# Antibody Fv variants against a molybdopterin synthase sulfur carrier subunit

The target is the molybdopterin synthase sulfur carrier subunit from Candidatus Bipolaricaulota, possibly a single domain of it.

Target sequence: MKISVKLFGEFRAVVGADRLDLDLPEGTTCGEALRILAEREPVLGPLLFKEGRLREHLHVFVNGRNVAHLRGEATRLASGDAMTFFPPISGG

Starting Fv, heavy (HC) and light (LC) chains each numbered sequentially: VH: QVQLQQSGTELKKPGASVKISCKATGYTFTGYSIEWIKQRPGHGLEWIGEILPKYGNTNYNENFKGKATFTANTSSNTVYMQLSSLTSEDSAVYYCARSVGDIGLDYWGQGTLVTVSA VL: DIVMTQSQKFMSTSVGDRVSVTCKASQNIFYLLAWYQEKPGQSPKTLIYSGSSRASGVPDRFTGSASGTDFTLTITNVQSEDLAEYFCQQILFAPYTFGGGTKLEIK

The predicted pose of the binder on its target:
């Protein structure tokens, strides 16, 4: 299955692209997808994970929905899904 | 100096197609998405879609799937948008613009006027 | 799709005044909003990005602010060259939709 990933700020800067497509096994979760992404783009690893855990300050979205309101990292992906993640920046 | 230079004004009949070019200079062409924007009087700005030349991947607004097709030629630093099966609703100014993540669209082309009339 | 609503299509003001252009998102877009200025006969240009950051060369009389899903572009000490149409755009989720625009007229 194929999903798209939108990259912002530092994530875009270190990868050199603002979007990526990932080819994933059927039934892949968003947590598994983030780990596959970090294997493909190793510079993202330290930015996404600390001590094997997804960094607490990141918001992760699938099709515009925050995964914290779904099944978290266990949220299953489907072909054509759009995933994005970014750190919160306080307004103003 | 970043610059996006678009092809010139197009006058077309209904049912024809048109291909608009957007030539990029002054930056690393393959590293930034190019987005396409439609502007009709009284309808504001509509996002058509985007292409990232580095991988050739595209993303279309559902409203423009089957209408618009993007391609890129990395040897000429040029992206193209083809509009098919033209109708009067396709008469507009079309912009290409460079996308920079959380900045949005930082450089815009000069626009290309497309007029569709019998 | 995320709907961006600019409830004021036209606004009229005078040189030296303060004016606020508003934009409402149909859902949380965090800080991922840009403001564009389109002067007559010119291509749009970026004024404000990330909700409140001024683009290079933009005077400090232009400020962006947000409260929840309500975003405001404020122009203080309005100048005659501020005659333009102002658009917001959300840049979080495709399709990256625009507000309907607000035309600012200077008396």
């Amino acid at each position: 299955m194929k999903i798209s990933v939108k990259l912002f700020g530092e994530f875009r800067a270190v990868v050199g692209a603002d979007r990526l497509d990932l080819d994933l096994p059927e039934g892949t979760t968003c947590g598994e997808a983030l780990r596959i992404l970090a294997e493909r783009e190793p510079v993202l690893g330290p930015l996404l994970f600390k001590e094997g855990r997804l960094r607490e300050h990141l918001h992760v979205f699938v099709n515009g929905r925050n995964v914290a309101h779904l099944r978290g990292e266990a949220t299953r992906l489907a072909s054509g899904d759009a995933m994005t993640f970014f750190p919160p920046i306080s307004g103003g | 100096q970043v610059q996006l230079q678009q092809s010139g004004t197009e006058l077309k009949k209904p049912g024809a197609s048109v291909k608009i070019s957007c030539k990029a200079t002054g930056y690393t062409f393959t590293g930034y998405s190019i987005e396409w924007i439609k502007q009709r009087p009284g309808h504001g700005l509509e996002w058509i879609g985007e292409i990232l030349p580095k991988y050739g991947n595209t993303n279309y607004n559902e409203n423009f799937k089957g209408k618009a097709t993007f391609t890129a030629n990395t040897s000429s630093n040029t992206v193209y948008m083809q509009l098919s099966s033209l109708t009067s609703e396709d008469s507009a100014v079309y912009y290409c613009a460079r996308s920079v993540g959380d900045i949005g669209l930082d450089y815009w082309g000069q626009g290309t006027l497309v007029t569709v009339s019998a | 799709d995320i709907v961006m609503t600019q409830s004021q299509k036209f606004m009229s003001t005078s040189v030296g005044d303060r004016v606020s252009v508003t934009c409402k998102a149909s859902q949380n877009i965090f800080y991922l909003l840009a403001w564009y200025q389109e002067k007559p006969g010119q291509s749009p240009k970026t004024l404000i990005y990330s909700g409140s950051s001024r683009a290079s060369g933009v005077p400090d009389r232009f400020t962006g602010s947000a409260s929840g899903t309500d975003f405001t572009l404020t122009i203080t000490n309005v100048q005659s060259e501020d005659l333009a149409e102002y658009f917001c755009q959300q840049i979080l989720f495709a399709p990256y939709t625009f507000g309907g625009g607000t035309k600012l007229e200077i008396k």

All structures and binding outcomes here were computed, and none came from an assay.

## 1. HC Asn57Arg

HC Asn57, in CDR-H2, made a backbone hydrogen bond with target Arg19. With Arg there, predicted binding stayed about level, so the starting design remained the parent sequence. The arginine met target Ser4 and formed a salt bridge with Asp21, but its positive charge near Arg19 may have offset the gain.

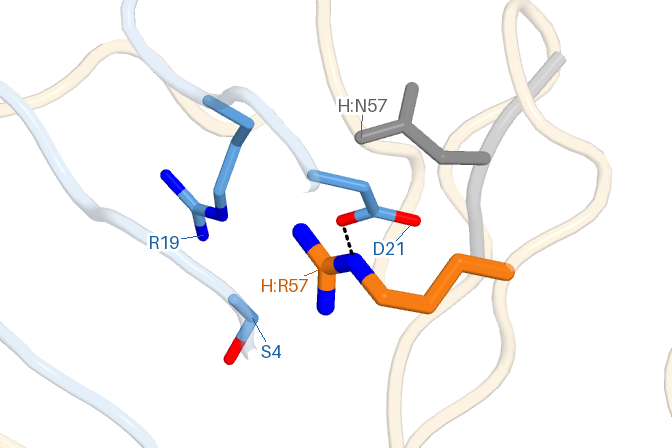
HC Asn57Arg near target Ser4, Arg19 and Asp21, with the old side chain gray, the new one orange and target residues blue. These views use one predicted model apiece and draw its polar contacts as dashes; the text counts only contacts that most of the models share.

## 2. HC Leu52Ile

HC Leu52, in CDR-H2, rested against target Arg19. Predicted affinity after the change to Ile was reduced, and the parent sequence stood. No reliable binding mode emerged; the same bulk, differently branched, perhaps fitted poorly.

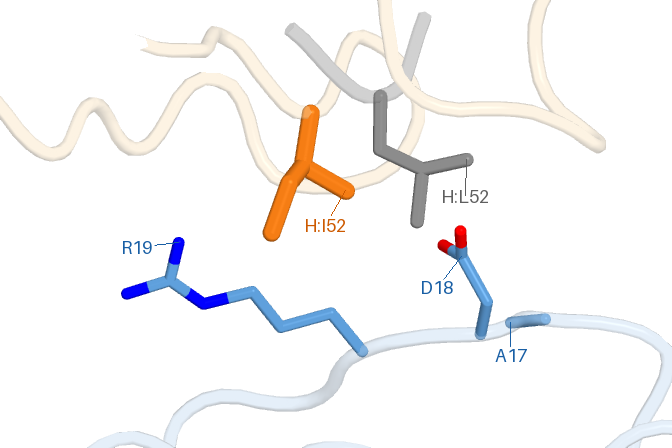
HC Leu52Ile near target Ala17, Asp18 and Arg19.

## 3. HC Lys54Tyr

HC Lys54, in CDR-H2, had no consistent target contact. The Tyr variant was predicted to engage the target far less strongly than the parent sequence and was dropped. Its placement was uncertain, and the contacts offered no explanation.

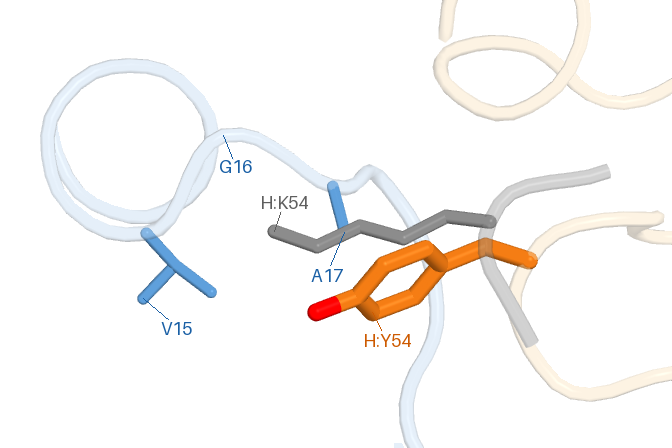
HC Lys54Tyr near target Val15, Gly16 and Ala17.

## 4. HC Asn57Arg, LC Phe30Tyr and LC Leu32Met

HC Asn57 bonded to target Arg19. In CDR-L1, LC Phe30 lay against target His59, Phe61 and Phe86, and LC Leu32 against Phe8 and Phe86. With all three changes, predicted binding went up, and this variant became the parent sequence.

LC Tyr30 extended its contacts to target Pro88, LC Met32 kept the leucine's partners, and HC Arg57 again paired with target Asp21. Elsewhere, HC Asp102 gained a salt bridge to target Arg12, and LC Leu92 reached target Phe8. Since HC Asn57Arg alone had been neutral, the LC changes probably contributed, though neither was tried separately.

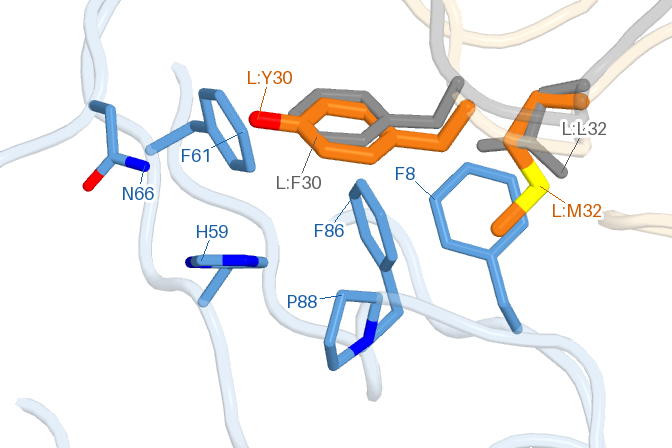
LC Phe30Tyr and Leu32Met near target Phe8, His59, Phe61, Asn66, Phe86 and Pro88.

## 5. LC Leu92Glu

LC Leu92, in CDR-L3, touched target Phe8 and Phe86. Predicted affinity with Glu fell sharply, and the change was discarded. The complex could not be modelled with confidence, plausibly because burying a carboxylate against phenylalanines strips its water without supplying a polar partner.

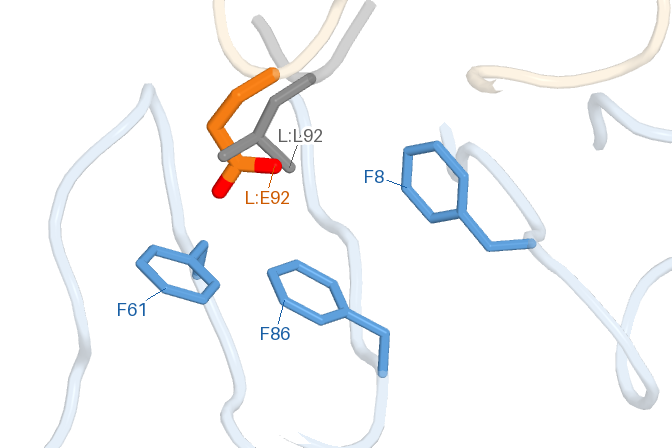
LC Leu92Glu, laid onto the parent's pose, near target Phe8, Phe61 and Phe86.

## 6. LC Tyr31Arg

LC Tyr31, in CDR-L1, covered target Phe86, Pro88, Ile89 and Ser90 and hydrogen-bonded to the Pro87 backbone. The Arg variant was predicted to bind less strongly than the parent sequence, which was retained. Arginine only grazed target Ile89, suggesting that a flexible, charged chain could not replace the ring and its hydroxyl.

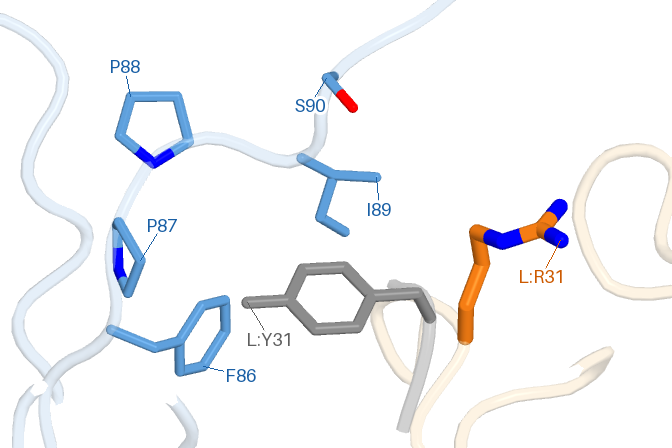
LC Tyr31Arg beside target Phe86, Pro87, Pro88, Ile89 and Ser90.

## 7. HC Leu52Val

HC Leu52 still lay against target Arg19. With Val, predicted binding rose, and the change entered the parent sequence. Valine kept that contact, while HC Tyr55 lost a hydrogen bond to target Arg40. The contacts did not explain the gain. Isoleucine, also beta-branched, had fared worse on an earlier parent, so smaller size may have mattered.

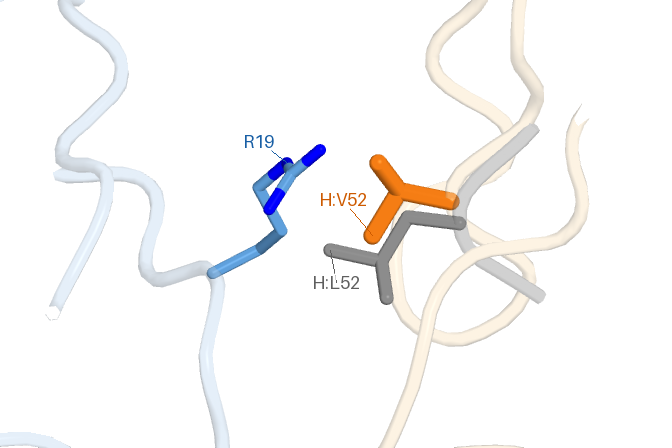
HC Leu52Val beside target Arg19.

## 8. HC Asp102Trp, LC Tyr31His and LC Tyr96Trp

HC Asp102, in CDR-H3, touched target Phe8, bonded to the Gly9 backbone and paired with Arg12. LC Tyr31 lined the target's Phe86–Ser90 stretch, and LC Tyr96, in CDR-L3, hydrogen-bonded to target Lys6. Predicted affinity was greatly reduced, and nothing was kept. No dependable pose was found; lost polar bonds or tryptophan's bulk could have been responsible.

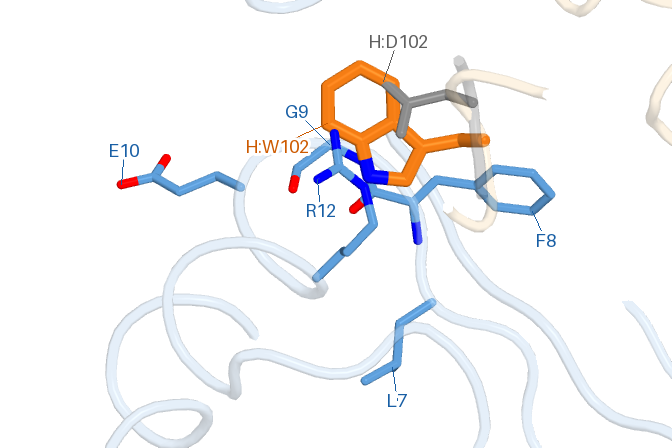
HC Asp102Trp, laid onto the parent's pose, near target Leu7, Phe8, Gly9, Glu10 and Arg12.

## 9. HC Tyr32Gln, HC Tyr55Lys and LC Met32Val

HC Tyr32, in CDR-H1, touched target Asp18. HC Tyr55, in CDR-H2, lay across target Leu20 and Asp21, and LC Met32 met target Phe8 and Phe86. This variant was predicted to engage far more weakly than the parent sequence and was set aside. Its pose was unresolved. Losing two rings and shortening the methionine probably cost packing, with no single change identifiable as the cause.

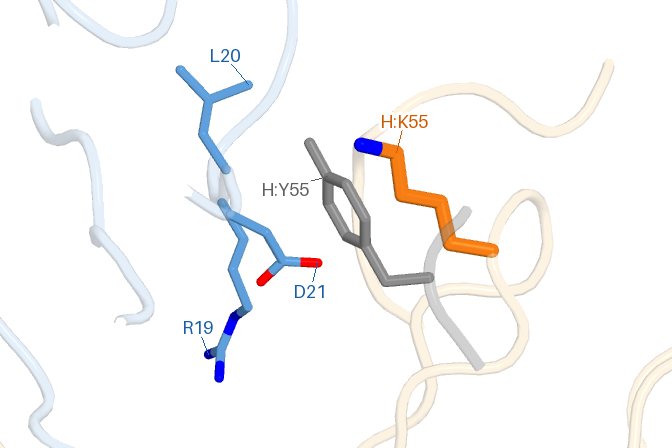
HC Tyr55Lys near target Arg19, Leu20 and Asp21.

## 10. HC Tyr55Gln

Besides touching target Leu20 and Asp21, HC Tyr55 hydrogen-bonded to the Asp21 backbone. With Gln, predicted binding dropped steeply, so Tyr stayed. Glutamine still touched target Asp21 but lost Leu20 and the hydrogen bond, and HC Arg57 lost its packing against that aspartate. Tyrosine apparently supplied both surface and reach along this strand.

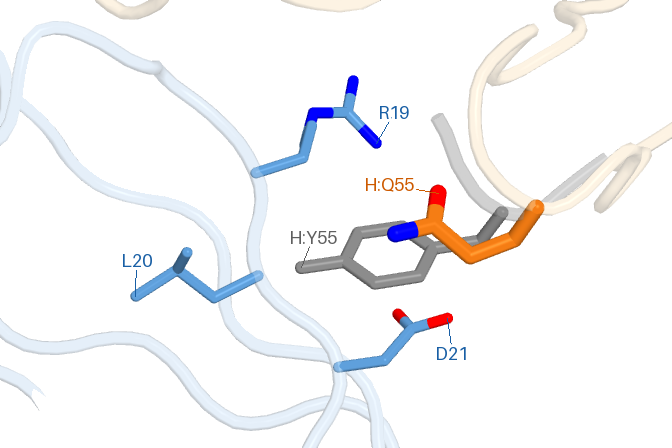
HC Tyr55Gln near target Arg19, Leu20 and Asp21.

## 11. HC Tyr55Gln, HC Val100Arg and LC Tyr31Asn

HC Tyr55 contacted target Leu20 and Asp21, HC Val100 in CDR-H3 leaned on target Arg12, and LC Tyr31 followed target Phe86–Ser90. Predicted affinity was much lower, leaving the parent sequence unchanged. No credible complex emerged. HC Tyr55Gln alone could account for the loss, although charge repulsion from target Arg12 and removal of the LC ring may have contributed.

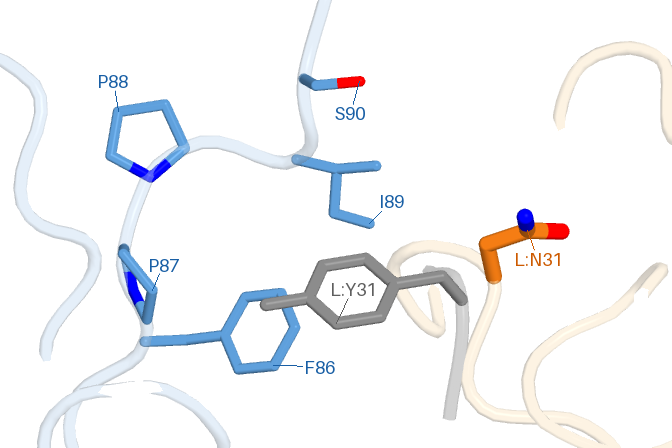
LC Tyr31Asn beside target Phe86 through Ser90.

## 12. LC Ile91Val

LC Ile91, in CDR-L3, made a backbone hydrogen bond with target Lys6. The Val variant was predicted to engage more strongly than the parent sequence and replaced it. The bond persisted and no new contact appeared, leaving the gain unexplained.

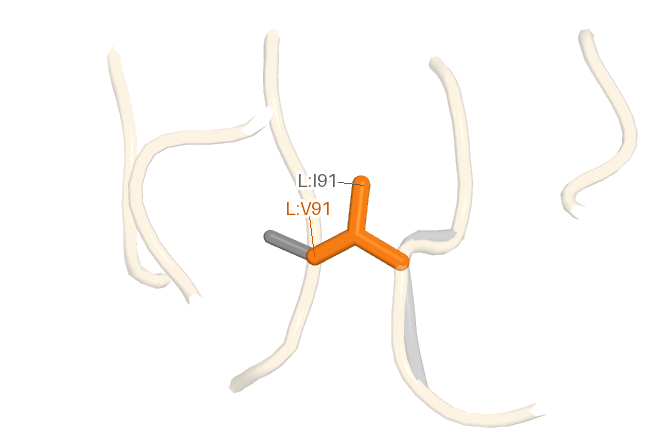
LC Ile91Val, with no target residue close enough to draw.

## 13. LC Ser53Thr

LC Ser53, in CDR-L2, had no lasting target contact. With Thr, predicted binding stayed about the same, and Ser was retained. Threonine made no stable contact either, so its extra methyl probably had little to act on.

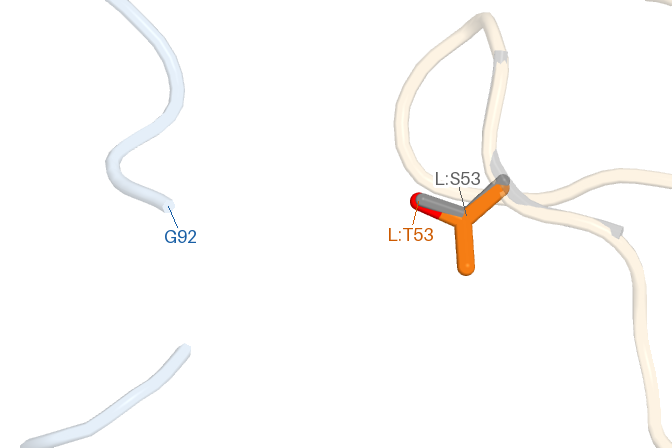
LC Ser53Thr near target Gly92.

## 14. HC Gly101Asp, HC Asp102Asn and LC Tyr30Gly

In CDR-H3, HC Gly101 made a backbone hydrogen bond with target Asp18, and HC Asp102 paired with target Arg12. LC Tyr30 hydrogen-bonded to target His59 and touched Phe61, Phe86 and Pro88. Predicted affinity was heavily reduced, and the variant was dropped. Its binding mode was indeterminate. Adding an acid near target Asp18, removing a salt bridge and deleting a ring were all plausible causes.

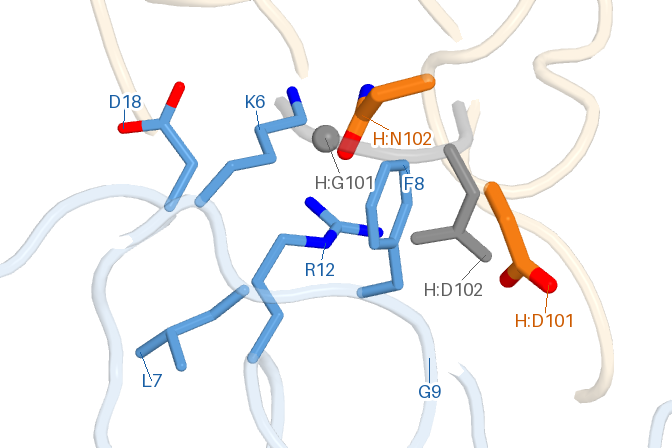
HC Gly101Asp and Asp102Asn near target Lys6, Leu7, Phe8, Gly9, Arg12 and Asp18.

## 15. HC Ser99Met, LC Tyr31Phe and LC Leu92Ile

HC Ser99, in CDR-H3, brushed target Asp18. LC Tyr31 bonded to the target Pro87 backbone, and LC Leu92 touched target Phe8 and Phe86. The variant was predicted to bind less strongly than the parent sequence and was not kept.

HC Met99 made only glancing contacts, LC Phe31 held none consistently, and LC Ile92 lost target Phe8. LC Tyr30 also lost target Pro88 and its hydrogen bond to His59. The LC Tyr31 hydroxyl may have anchored CDR-L1, but this variant did not isolate it.

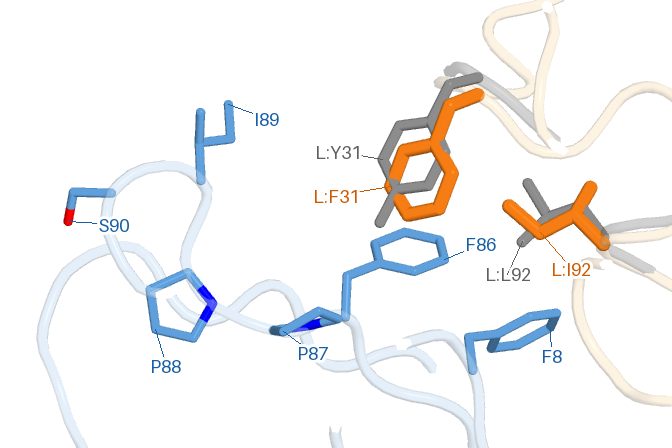
LC Tyr31Phe and Leu92Ile near target Phe8 and Phe86 through Ser90.

## 16. HC Lys54Arg

HC Lys54 still lacked a regular target partner. With Arg, predicted binding was essentially level, and Lys stayed. Arginine only skimmed target Ala17 and Leu20. Given the Tyr result, this position may prefer a flexible, positive side chain.

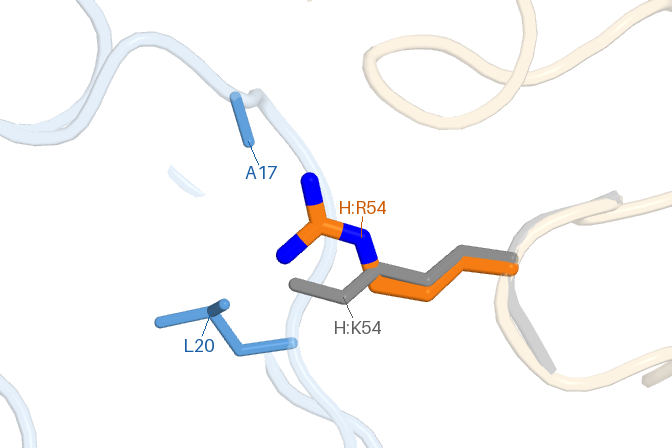
HC Lys54Arg near target Ala17 and Leu20.

## 17. HC Ser33Glu

HC Ser33, in CDR-H1, lightly touched target Asp18 and Arg19. Predicted affinity with Glu was far lower, so Ser was kept. No trustworthy pose resulted. Crowding or repulsion from target Asp18 may have outweighed any attraction to Arg19.

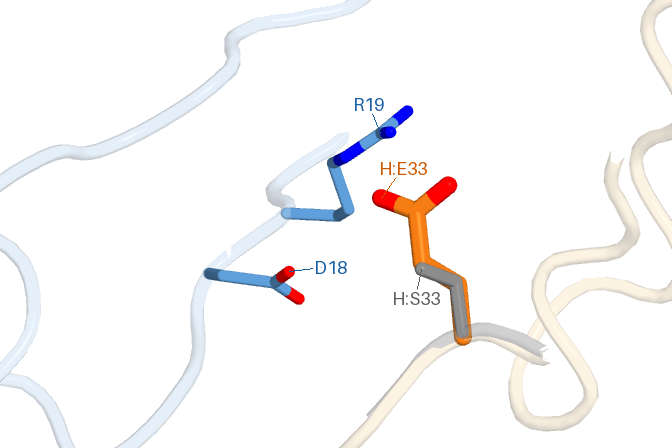
HC Ser33Glu, laid onto the parent's pose, near target Asp18 and Arg19.

## 18. HC Arg57Gln, HC Asp102Gln and LC Tyr31Val

HC Arg57 and HC Asp102 formed salt bridges with target Asp21 and Arg12, respectively, while LC Tyr31 lay along target Phe86–Ser90. The variant was predicted to engage far less strongly than the parent sequence and was discarded. It could not be placed reliably, perhaps because both charge pairs and the ring went together.

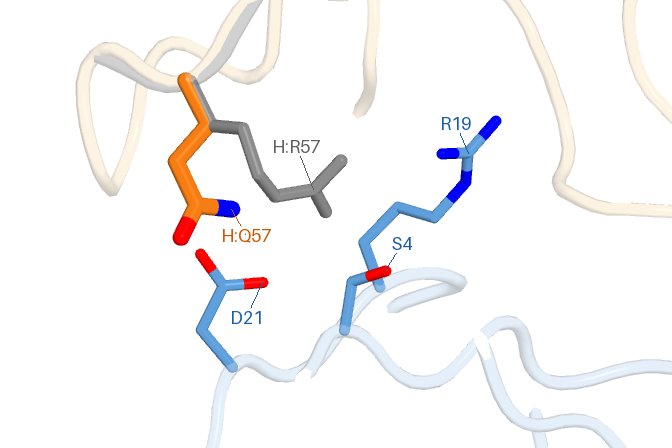
HC Arg57Gln, laid onto the parent's pose, near target Ser4, Arg19 and Asp21.

## The final design and what the target wants

Variant 12 was the best overall, carrying HC Leu52Val and Asn57Arg with LC Phe30Tyr, Leu32Met and Ile91Val. Its interface was modelled confidently, and its predicted binding was far better than the starting design's.

Final sequence: VH: QVQLQQSGTELKKPGASVKISCKATGYTFTGYSIEWIKQRPGHGLEWIGEIVPKYGRTNYNENFKGKATFTANTSSNTVYMQLSSLTSEDSAVYYCARSVGDIGLDYWGQGTLVTVSA VL: DIVMTQSQKFMSTSVGDRVSVTCKASQNIYYMLAWYQEKPGQSPKTLIYSGSSRASGVPDRFTGSASGTDFTLTITNVQSEDLAEYFCQQVLFAPYTFGGGTKLEIK

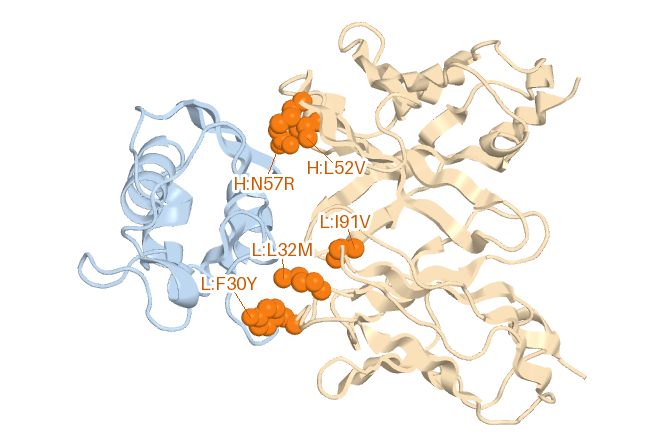
The final complex, with the target pale blue, the binder pale orange and side chains differing from the start as orange spheres.

The predictions favored aromatic and nonpolar side chains over target Phe8, Phe61, Phe86 and Pro88: Tyr at LC 30 and 31, Met at LC 32, Leu at LC 92 and the unvaried LC Phe93. The tyrosines also hydrogen-bonded to target His59 and the Pro87 backbone. Beside them, LC Val91 and Tyr96 held target Lys6.

Along target Arg19–Asp21, the predictions favored a small hydrophobic residue at HC 52 and Tyr at HC 55. Complementary charges completed the modelled interface: HC Glu50 with target Arg19, HC Arg57 with Asp21, and HC Asp102 with Arg12. HC Arg57 was neutral alone, HC Glu50 was never varied, and HC Asp102 was replaced only in combinations, all predicted to be much weaker.

The predictions argued against charge at LC 31 or 92, Glu at HC 33, Ile at HC 52, Tyr at HC 54 and loss of HC Tyr55. Every variant that replaced LC Tyr31 also fared worse, making it a residue to preserve.